The target was a plasmid stabilization system protein from the PVC group.

Target sequence: MNVQLSGEAERDLLNGVAFYDGGDRHAGDHFLESLTTDLRSLSFLGGVHAMRHGYHCMSASRFPFAIYYAVDSGSIFVIAILDERRDPGWIANRLQLG

Starting nanobody, numbered sequentially along the chain: EVQLVESGGGLVQAGGSLRLSCAASGFDITVEYMGWYRQAPGKQRVVVASILLSTYTKYPDSVKGRFTISRDNAKNTVYLQMNSLKPEDTAVYYCAKELEFYSGDVDHWGQGTQVTVSS

Computed backbone of the complex, before any changes:
């Protein structure tokens, strides 16, 4: 299946990179590498993850992030990549507005 | 099967511009690390641009400000816009599917396109 990201999901990913760059040395690079590996996995695992807030939700393998996506016409559309530690209400509002 | 096909190389005068294209097939470039590399005669192949997604890019100082990597997901194609070309830019240019972003670790290479900049 093709994997596509919304503009907001791309910004989410890059904001995560910037967040981890501000911390441990090379942490942003590790975040980017790990998250892109998770995103690539959706090409063959897309649709197997449980639904939350009306989207499939895949937990990132090495970071406390979740990837929210929809399956439509054999394509995977990633709509958000969010820190799991954020307030649940904030997450719900972000996904409802999107 | 993964294929990368470069085009747009040629002979250009110093100060001129060229746009290289890399048509990818056998995979979706959307979440892949893509890059442009060059190899001058007798030299190592070195990175000149890498891209992830739409806007996450990196360049060495030797080309920063002159070269721009971009992509078109609908065409599954990566581009290199080269401006203010210098004779030192003369090389074979290769499209690459990178294993790691901006690292020199490459999964697949294209066959290359010659760029020659005359003084």
């Amino acid at each position: 299946m093709n994997v596509q990201l919304s503009g907001e999901a791309e910004r989410d990913l890059l904001n995560g990179v910037a967040f981890y760059d501000g911390g441990d040395r090379h942490a942003g690079d590790h975040f980017l590498e790990s998250l892109t590996t998770d995103l690539r996995s959706l090409s063959f695992l897309g649709g197997v993850h449980a639904m939350r807030h009306g989207y499939h939700c895949m937990s990132a393998s090495r970071f406390p992030f979740a990837i929210y996506y929809a399956v439509d016409s054999g394509s995977i559309f990633v709509i958000a990549i969010l820190d799991e530690r954020r307030d649940p209400g904030w997450i719900a509002n972000r996904l409802q507005l999107g | 099967e993964v294929q990368l096909v470069e085009s747009g190389g040629g002979l250009v005068q110093a100060g001129g511009s060229l746009r290289l294209s890399c048509a990818a097939s056998g995979f979706d470039i959307t979440v892949e690390y893509m890059g442009w590399y060059r190899q001058a005669p007798g030299k190592q192949r070195v990175v000149v641009a890498s891209i992830l997604l739409s806007t996450y890019t990196k360049y060495p100082d030797s080309v920063k400000g002159r070269f721009t990597i971009s992509r078109d997901n609908a065409k599954n194609t990566v581009y290199l816009q080269m401006n203010s070309l210098k004779p030192e830019d003369t090389a074979v240019y290769y499209c690459a599917k990178e294993l790691e972003f901006y690292s020199g670790d490459v999964d697949h290479w294209g066959q290359g396109t010659q760029v020659t900049v005359s003084s």

All structures and binding effects here were computed rather than measured, and they may be mistaken.

## Variant 1: Ser54His/Tyr56Trp

When the binder carried Ser54His/Tyr56Trp, its predicted affinity fell far below that of the starting design, which served as the first baseline. In that design's CDR2, Ser54 hydrogen-bonded to target Glu10 through both backbone and side chain, while Tyr56 rested against target Leu14 and Leu32. The variant could not be placed reliably on the target. Losing the serine hydroxyl and adding bulk were both plausible causes.

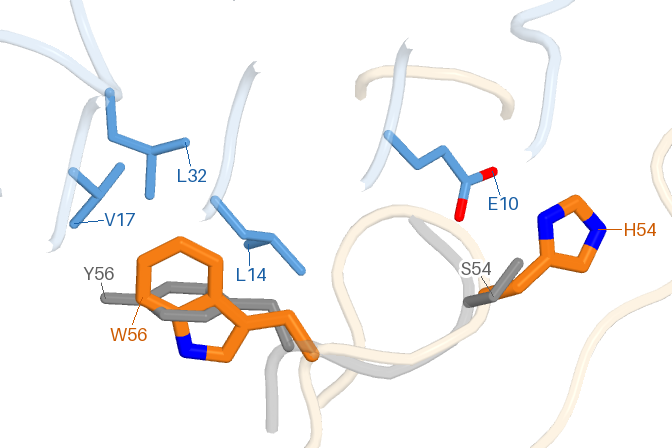
Ser54His/Tyr56Trp, with old side chains in gray, new ones in orange, and target Glu10, Leu14, Val17 and Leu32 in blue. Each close-up shows one of several predicted models, with close polar atoms joined by dashes; the text follows the consensus of the predictions, so the two can differ.

## Variant 2: Asp28Glu

As a variant of the baseline, Asp28Glu was predicted to bind about equally well. Asp28 in CDR1 only grazed target Asn2 and Val3. Glutamate kept the charge and, being one methylene longer, settled against Asn2, but this peripheral contact apparently counted for little. The substitution was not kept.

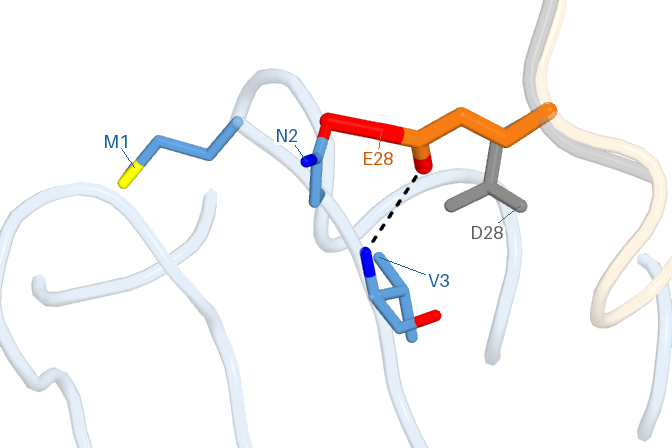
Asp28Glu beside target Met1, Asn2 and Val3.

## Variant 3: Tyr33Thr/Tyr56Trp

Tyr33Thr/Tyr56Trp made predicted binding weaker. In the baseline, binder Tyr33 hydrogen-bonded to target Thr36, and binder Tyr56 covered target Leu14 and Leu32. No dependable model of the new complex emerged. Threonine may have been too short to reach Thr36, or tryptophan too large for its site, but the pair did not separate those possibilities.

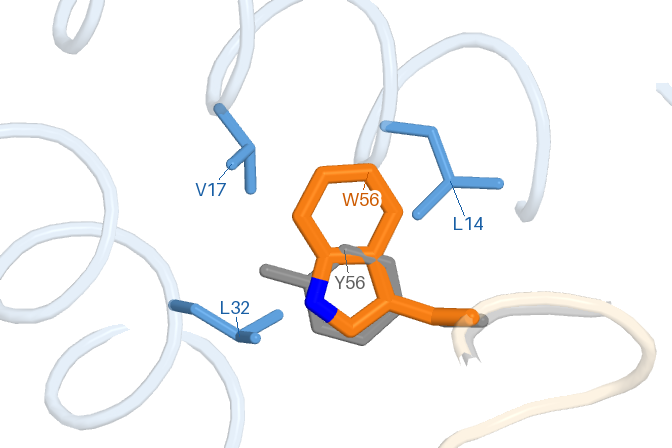
The Tyr56Trp substitution with target Leu14, Val17 and Leu32.

## Variant 4: Glu100Lys

With Glu100Lys, computed binding went up. Glu100 in the binder's CDR3 had placed a negative charge close to another, target Glu33. Lysine made only glancing contact with that residue, so the gain probably came from relieving repulsion, perhaps with some longer-range attraction, rather than from a tight salt bridge. This variant became the baseline.

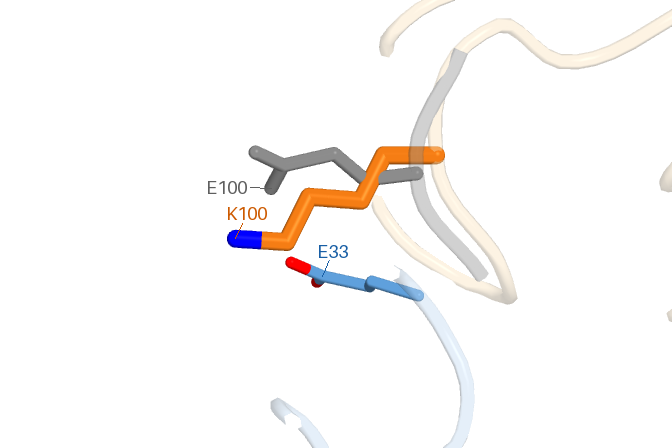
Glu100Lys shown with target Glu33.

## Variant 5: Tyr33Thr/Leu53Asp

Applied to the new baseline, Tyr33Thr/Leu53Asp was predicted to be highly detrimental. It removed the tyrosine that bonded to target Thr36, along with a CDR2 leucine that lay against target Glu10. The variant's binding mode was uncertain, but an aspartate next to Glu10 would be expected to bring charge repulsion on top of any loss at binder position 33.

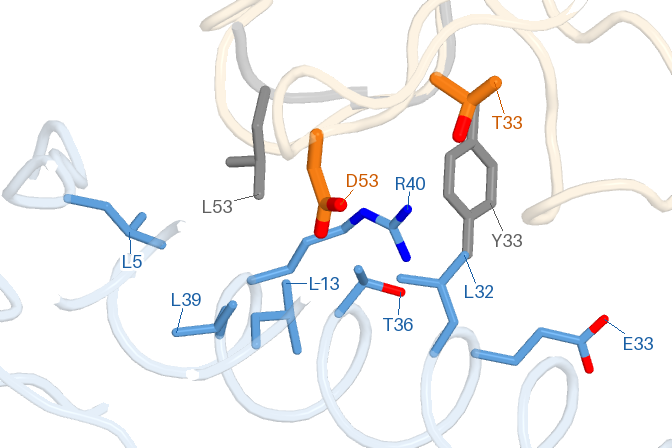
Tyr33Thr/Leu53Asp overlaid on the baseline's pose, with target Leu5, Leu13, Leu32, Glu33, Thr36, Leu39 and Arg40.

## Variant 6: Leu53Phe/Ser54Gly

Once the binder carried Leu53Phe/Ser54Gly, its expected affinity fell. Where Leu53 had contacted target Glu10, Phe53 also reached target Leu5, Leu13 and Leu39, and binder Val31 gained contact with target Val3. Gly54 kept the backbone hydrogen bond to Glu10 but lacked serine's side-chain bond. That loss, a looser loop or a poor fit for the ring may have outweighed the extra packing.

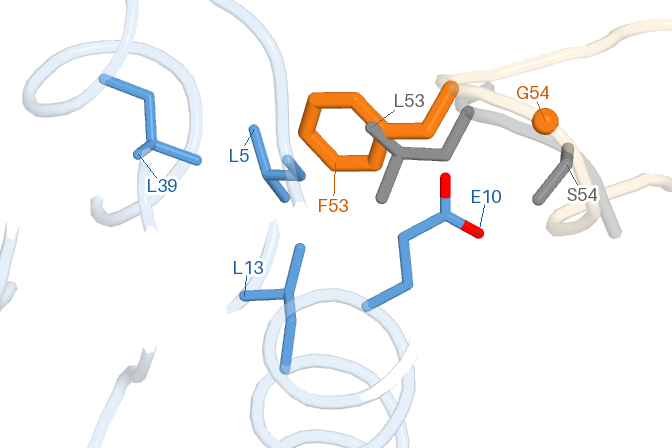
Leu53Phe/Ser54Gly among target Leu5, Glu10, Leu13 and Leu39.

## Variant 7: Val31Asp

Compared with the baseline, Val31Asp was modelled as a much weaker binder. Val31 in CDR1 had nestled against target Leu39 and Arg40, with its backbone hydrogen-bonded to Arg40. An aspartate might seem a natural partner for arginine, yet the variant had no well-defined placement. The likely problem was the cost of stripping water from a carboxylate in a partly nonpolar site.

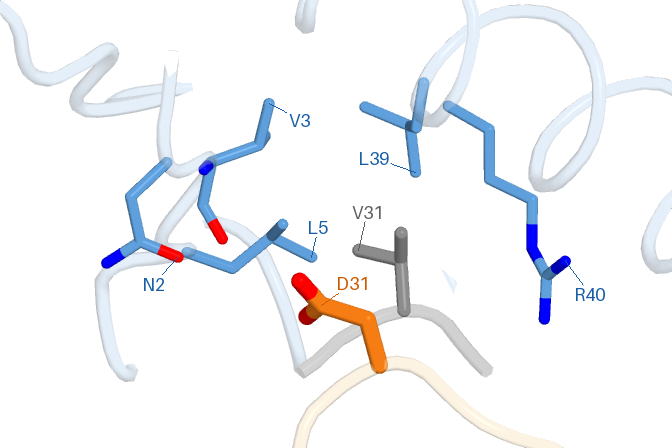
Val31Asp with target Asn2, Val3, Leu5, Leu39 and Arg40.

## Variant 8: Thr30Ile/Tyr33Asp

Thr30Ile/Tyr33Asp made computed binding far weaker. Binder Thr30 had only brushed target Val3 and Gln4, whereas binder Tyr33 had bonded to target Thr36. The new complex was too uncertain to read contacts from. Trading an aromatic ring for a short acid near target Glu33 looked the likelier cause, although the isoleucine may have contributed.

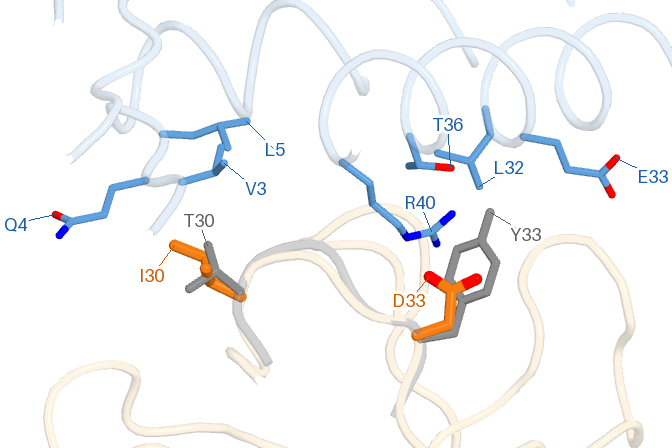
Thr30Ile/Tyr33Asp laid onto the baseline's pose, with target Val3, Gln4, Leu5, Leu32, Glu33, Thr36 and Arg40.

## Variant 9: Tyr33Pro

For Tyr33Pro, predicted binding went down sharply. The hydrogen bond to target Thr36 disappeared, leaving proline in only faint contact with target Arg40. As a single substitution, it showed that binder position 33 mattered in its own right. Lost reach was a reasonable explanation, and proline may also have strained the backbone.

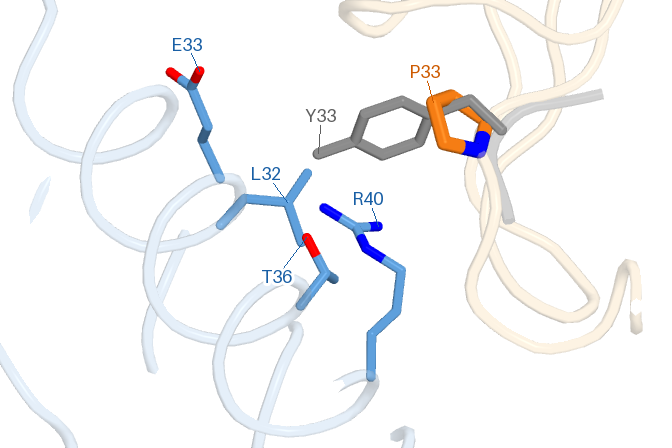
Tyr33Pro with target Leu32, Glu33, Thr36 and Arg40.

## Variant 10: Val31Trp

In this binder, Val31Trp was predicted to be very damaging. Valine's fit against target Leu39 and Arg40 gave way to a complex with no reliable arrangement. Tryptophan is largely hydrophobic but was probably too big. Taken with the aspartate result, this suggested that the site needed a side chain both compact and nonpolar.

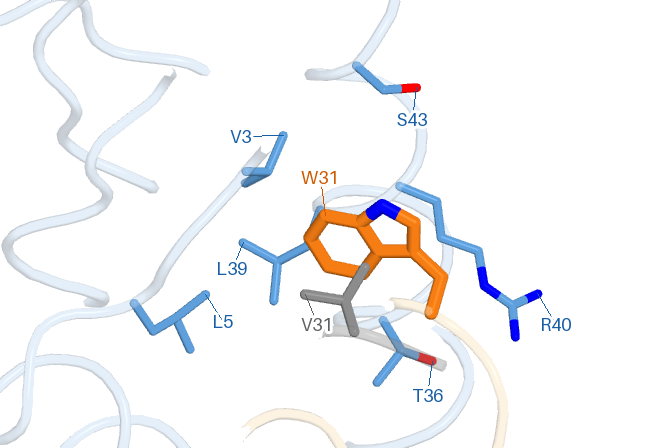
Val31Trp amid target Val3, Leu5, Thr36, Leu39, Arg40 and Ser43.

## Variant 11: Asp28Thr

When the binder carried Asp28Thr, its predicted affinity held roughly steady. Threonine hydrogen-bonded to target Asn2, where aspartate had merely skimmed Asn2 and Val3. A bond at the edge of an interface often just replaces one to water, which could explain the lack of benefit. The baseline kept Asp28.

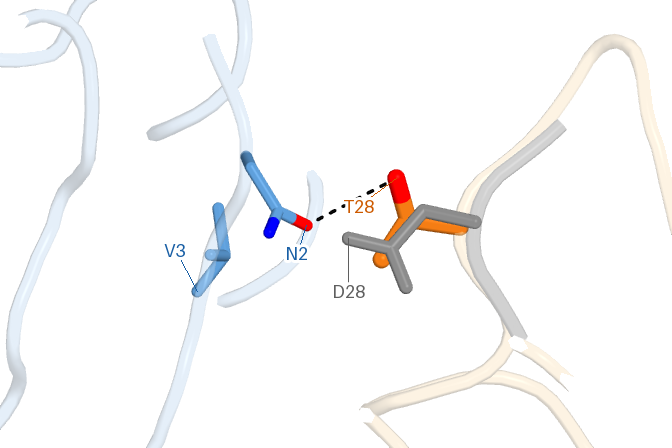
Asp28Thr next to target Asn2 and Val3.

## Variant 12: Thr30Asn

As a variant of the baseline, Thr30Asn was a stronger predicted binder. Thr30 in CDR1 had hardly engaged target Val3 and Gln4. Asn30 hydrogen-bonded to target Asn2 and to the backbone of Val3, and also packed against Val3. An amide can both donate and accept hydrogen bonds, which probably suited this strand of the target. Asn30 joined Lys100 in the baseline.

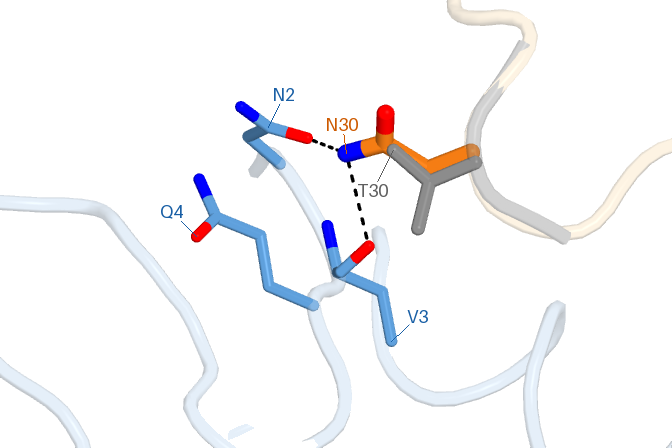
Thr30Asn alongside target Asn2, Val3 and Gln4.

## Variant 13: Leu53Phe/Ser54Thr

Leu53Phe/Ser54Thr made modelled binding weaker. Phe53 added target Leu13 and Leu39 to leucine's contacts with Leu5 and Glu10, and Thr54 preserved serine's hydrogen bonds to Glu10. Binder Thr55 gained a bond to Glu10 and binder Glu32 packed against target Arg40, while binder Asn30 lost its packing with target Val3.

These mostly richer contacts did not explain the decline. Both variants containing Phe53 fared worse, but each also changed Ser54, so the blame could not be assigned.

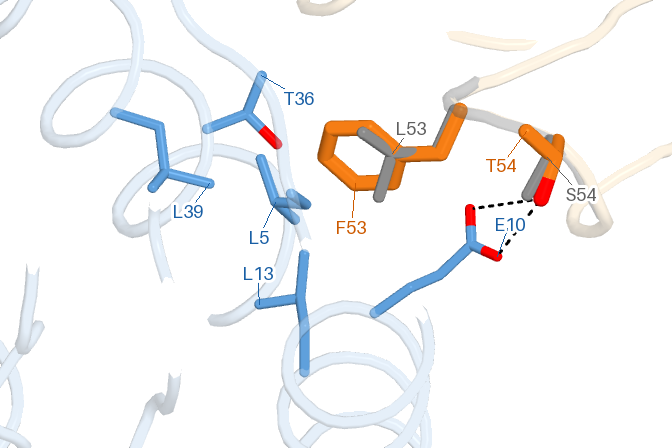
Leu53Phe/Ser54Thr with target Leu5, Glu10, Leu13, Thr36 and Leu39.

## Variant 14: Ser54Arg/Thr55Phe

With Ser54Arg/Thr55Phe, expected binding dropped steeply. Despite its complementary charge, Arg54 scarcely met target Glu10, and serine's backbone and side-chain hydrogen bonds were gone. Phe55 stayed as marginal to target Glu10 and Leu14 as threonine had been. The close hydrogen-bonding geometry of a small residue seemed more valuable here than a positive charge.

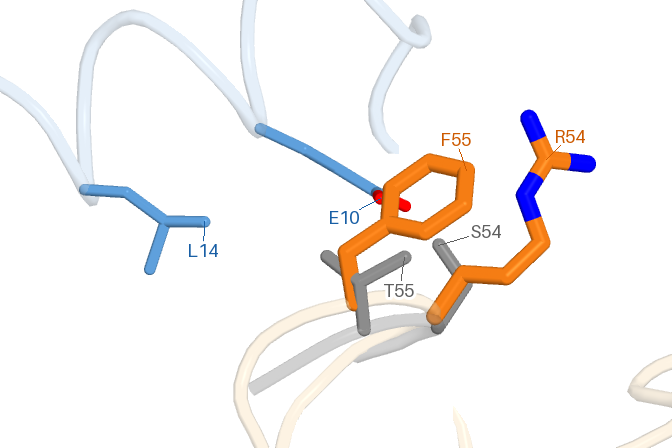
Ser54Arg/Thr55Phe near target Glu10 and Leu14.

## Variant 15: Asp28His/Tyr56Trp

Applied to the baseline, Asp28His/Tyr56Trp was predicted to be strongly detrimental. His28 leaned on target Asn2 more than aspartate had, and Trp56 added target Val17 to tyrosine's contacts with Leu14 and Leu32, so the contacts offered no clear reason. Other changes at position 28 had been neutral and every variant with Trp56 had lost ground. That cast suspicion on the tryptophan, though it was never tested alone.

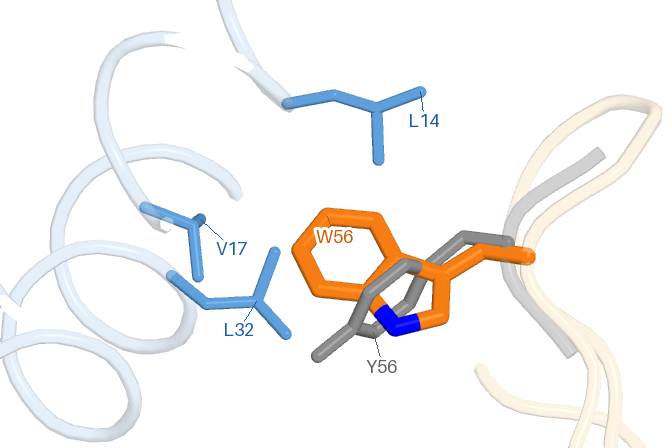
The Tyr56Trp substitution beside target Leu14, Val17 and Leu32.

## Variant 16: Tyr33Phe/Leu52Tyr

When the binder carried Tyr33Phe/Leu52Tyr, its computed affinity rose. Phe33 gave up the hydrogen bond to target Thr36 but held a ring against that residue. In CDR2, Tyr52 retained leucine's packing with target Leu32 and Thr36, extended to target Leu13, and formed its own hydrogen bond to Thr36.

In effect, the hydroxyl serving Thr36 moved from one loop to another while nonpolar coverage grew. This plausibly explained the gain, although neither substitution could be credited separately. Both entered the baseline.

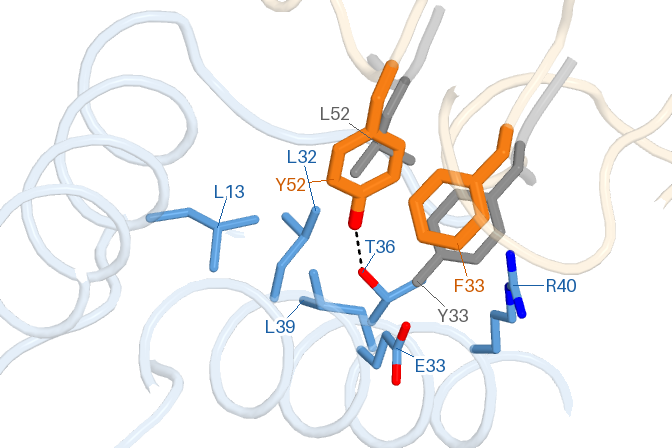
Tyr33Phe/Leu52Tyr with target Leu13, Leu32, Glu33, Thr36, Leu39 and Arg40.

## Variant 17: Phe33Thr

Relative to that baseline, Phe33Thr was a far weaker predicted binder. Threonine lost the ring's packing against target Thr36 and only grazed target Arg40, while binder Val31 lost its backbone hydrogen bond to Arg40. The aromatic ring therefore appeared both to fill space at the interface and to help seat the neighboring part of CDR1.

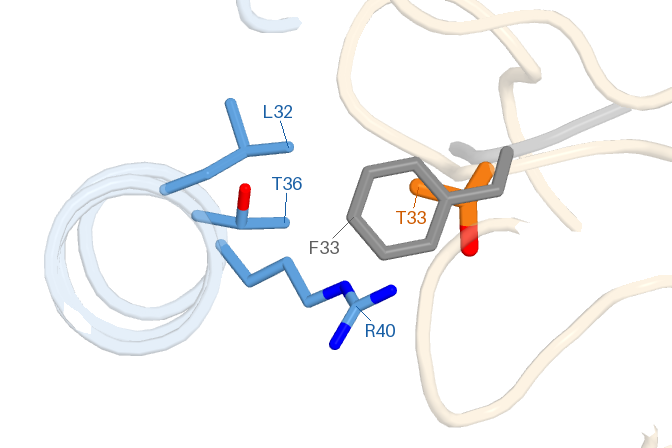
Phe33Thr with target Leu32, Thr36 and Arg40.

## Variant 18: Glu32Gln

Glu32Gln made no appreciable difference to predicted binding. The salt bridge from binder Glu32 to target Arg40 became a hydrogen bond, and binder Asn30 stopped packing against target Val3. A neutral polar partner apparently served the arginine about as well as a charged one. Glu32 stayed in the baseline.

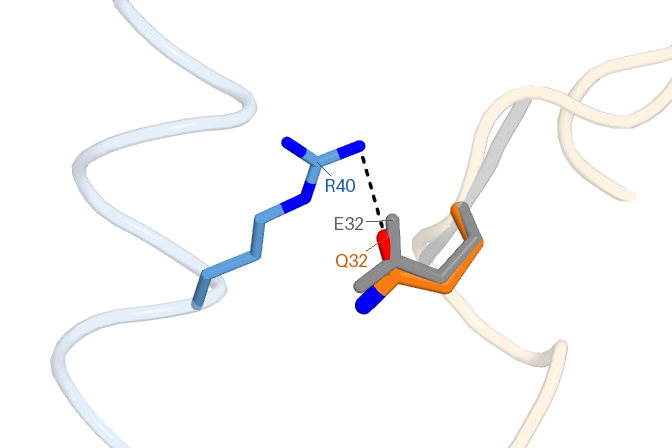
Glu32Gln shown with target Arg40.

## Variant 19: Lys100Glu

For Lys100Glu, modelled binding went down. Both side chains made only light contact with target Glu33. Elsewhere, binder Phe33 gained packing against that glutamate, and binder Asn30 lost its packing with target Val3. Since the same Asn30 loss had been tolerated with Glu32Gln, renewed charge repulsion was the more likely cause, consistent with the opposite swap in variant 4. Lys100 was retained.

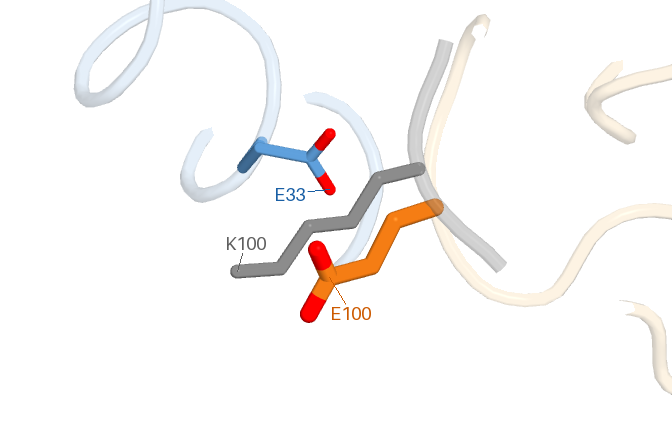
Lys100Glu shown with target Glu33.

## The best design and what the predictions favored

The best design was variant 16, which carried Thr30Asn/Tyr33Phe/Leu52Tyr/Glu100Lys relative to the start. It was predicted to bind far better than the starting nanobody, and its interface was modelled with confidence.

Final sequence: EVQLVESGGGLVQAGGSLRLSCAASGFDINVEFMGWYRQAPGKQRVVVASIYLSTYTKYPDSVKGRFTISRDNAKNTVYLQMNSLKPEDTAVYYCAKELKFYSGDVDHWGQGTQVTVSS

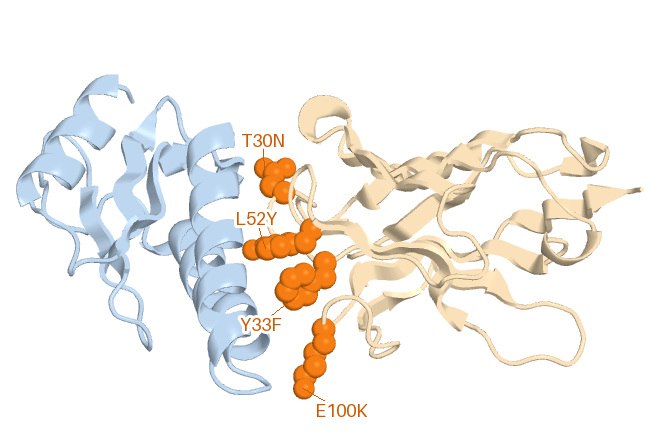
The whole final complex, with the target in pale blue, the binder in pale orange and the side chains that differ from the start as orange spheres.

In CDR1, the predictions favored an amide at position 30 to bond with target Asn2 and Val3, a compact valine at 31 against target Val3 and Arg40, and an aromatic ring at 33 over target Thr36. Either glutamate or glutamine at binder position 32 could partner Arg40, while new contacts from position 28 brought no predicted gain.

In CDR2, they favored Tyr52, paired with Phe33, to cover target Leu13 and Leu32 and bond to Thr36. No tested alternative improved on Leu53 against target Leu5 and Glu10, the small hydroxyl-bearing Ser54 bonded to Glu10, or Tyr56 over target Leu14 and Leu32. In CDR3, lysine was preferred to glutamate at position 100, near target Glu33.

The predictions argued most directly against an acid or a bulky ring at binder position 31, a small residue at 33 and a negative charge at 100. On the evidence of paired substitutions only, they also discouraged replacing Ser54, putting aspartate or phenylalanine at 53, and putting tryptophan at 56. Overall, they favored side chains matched to each site in size and charge over those that simply touched more of the target.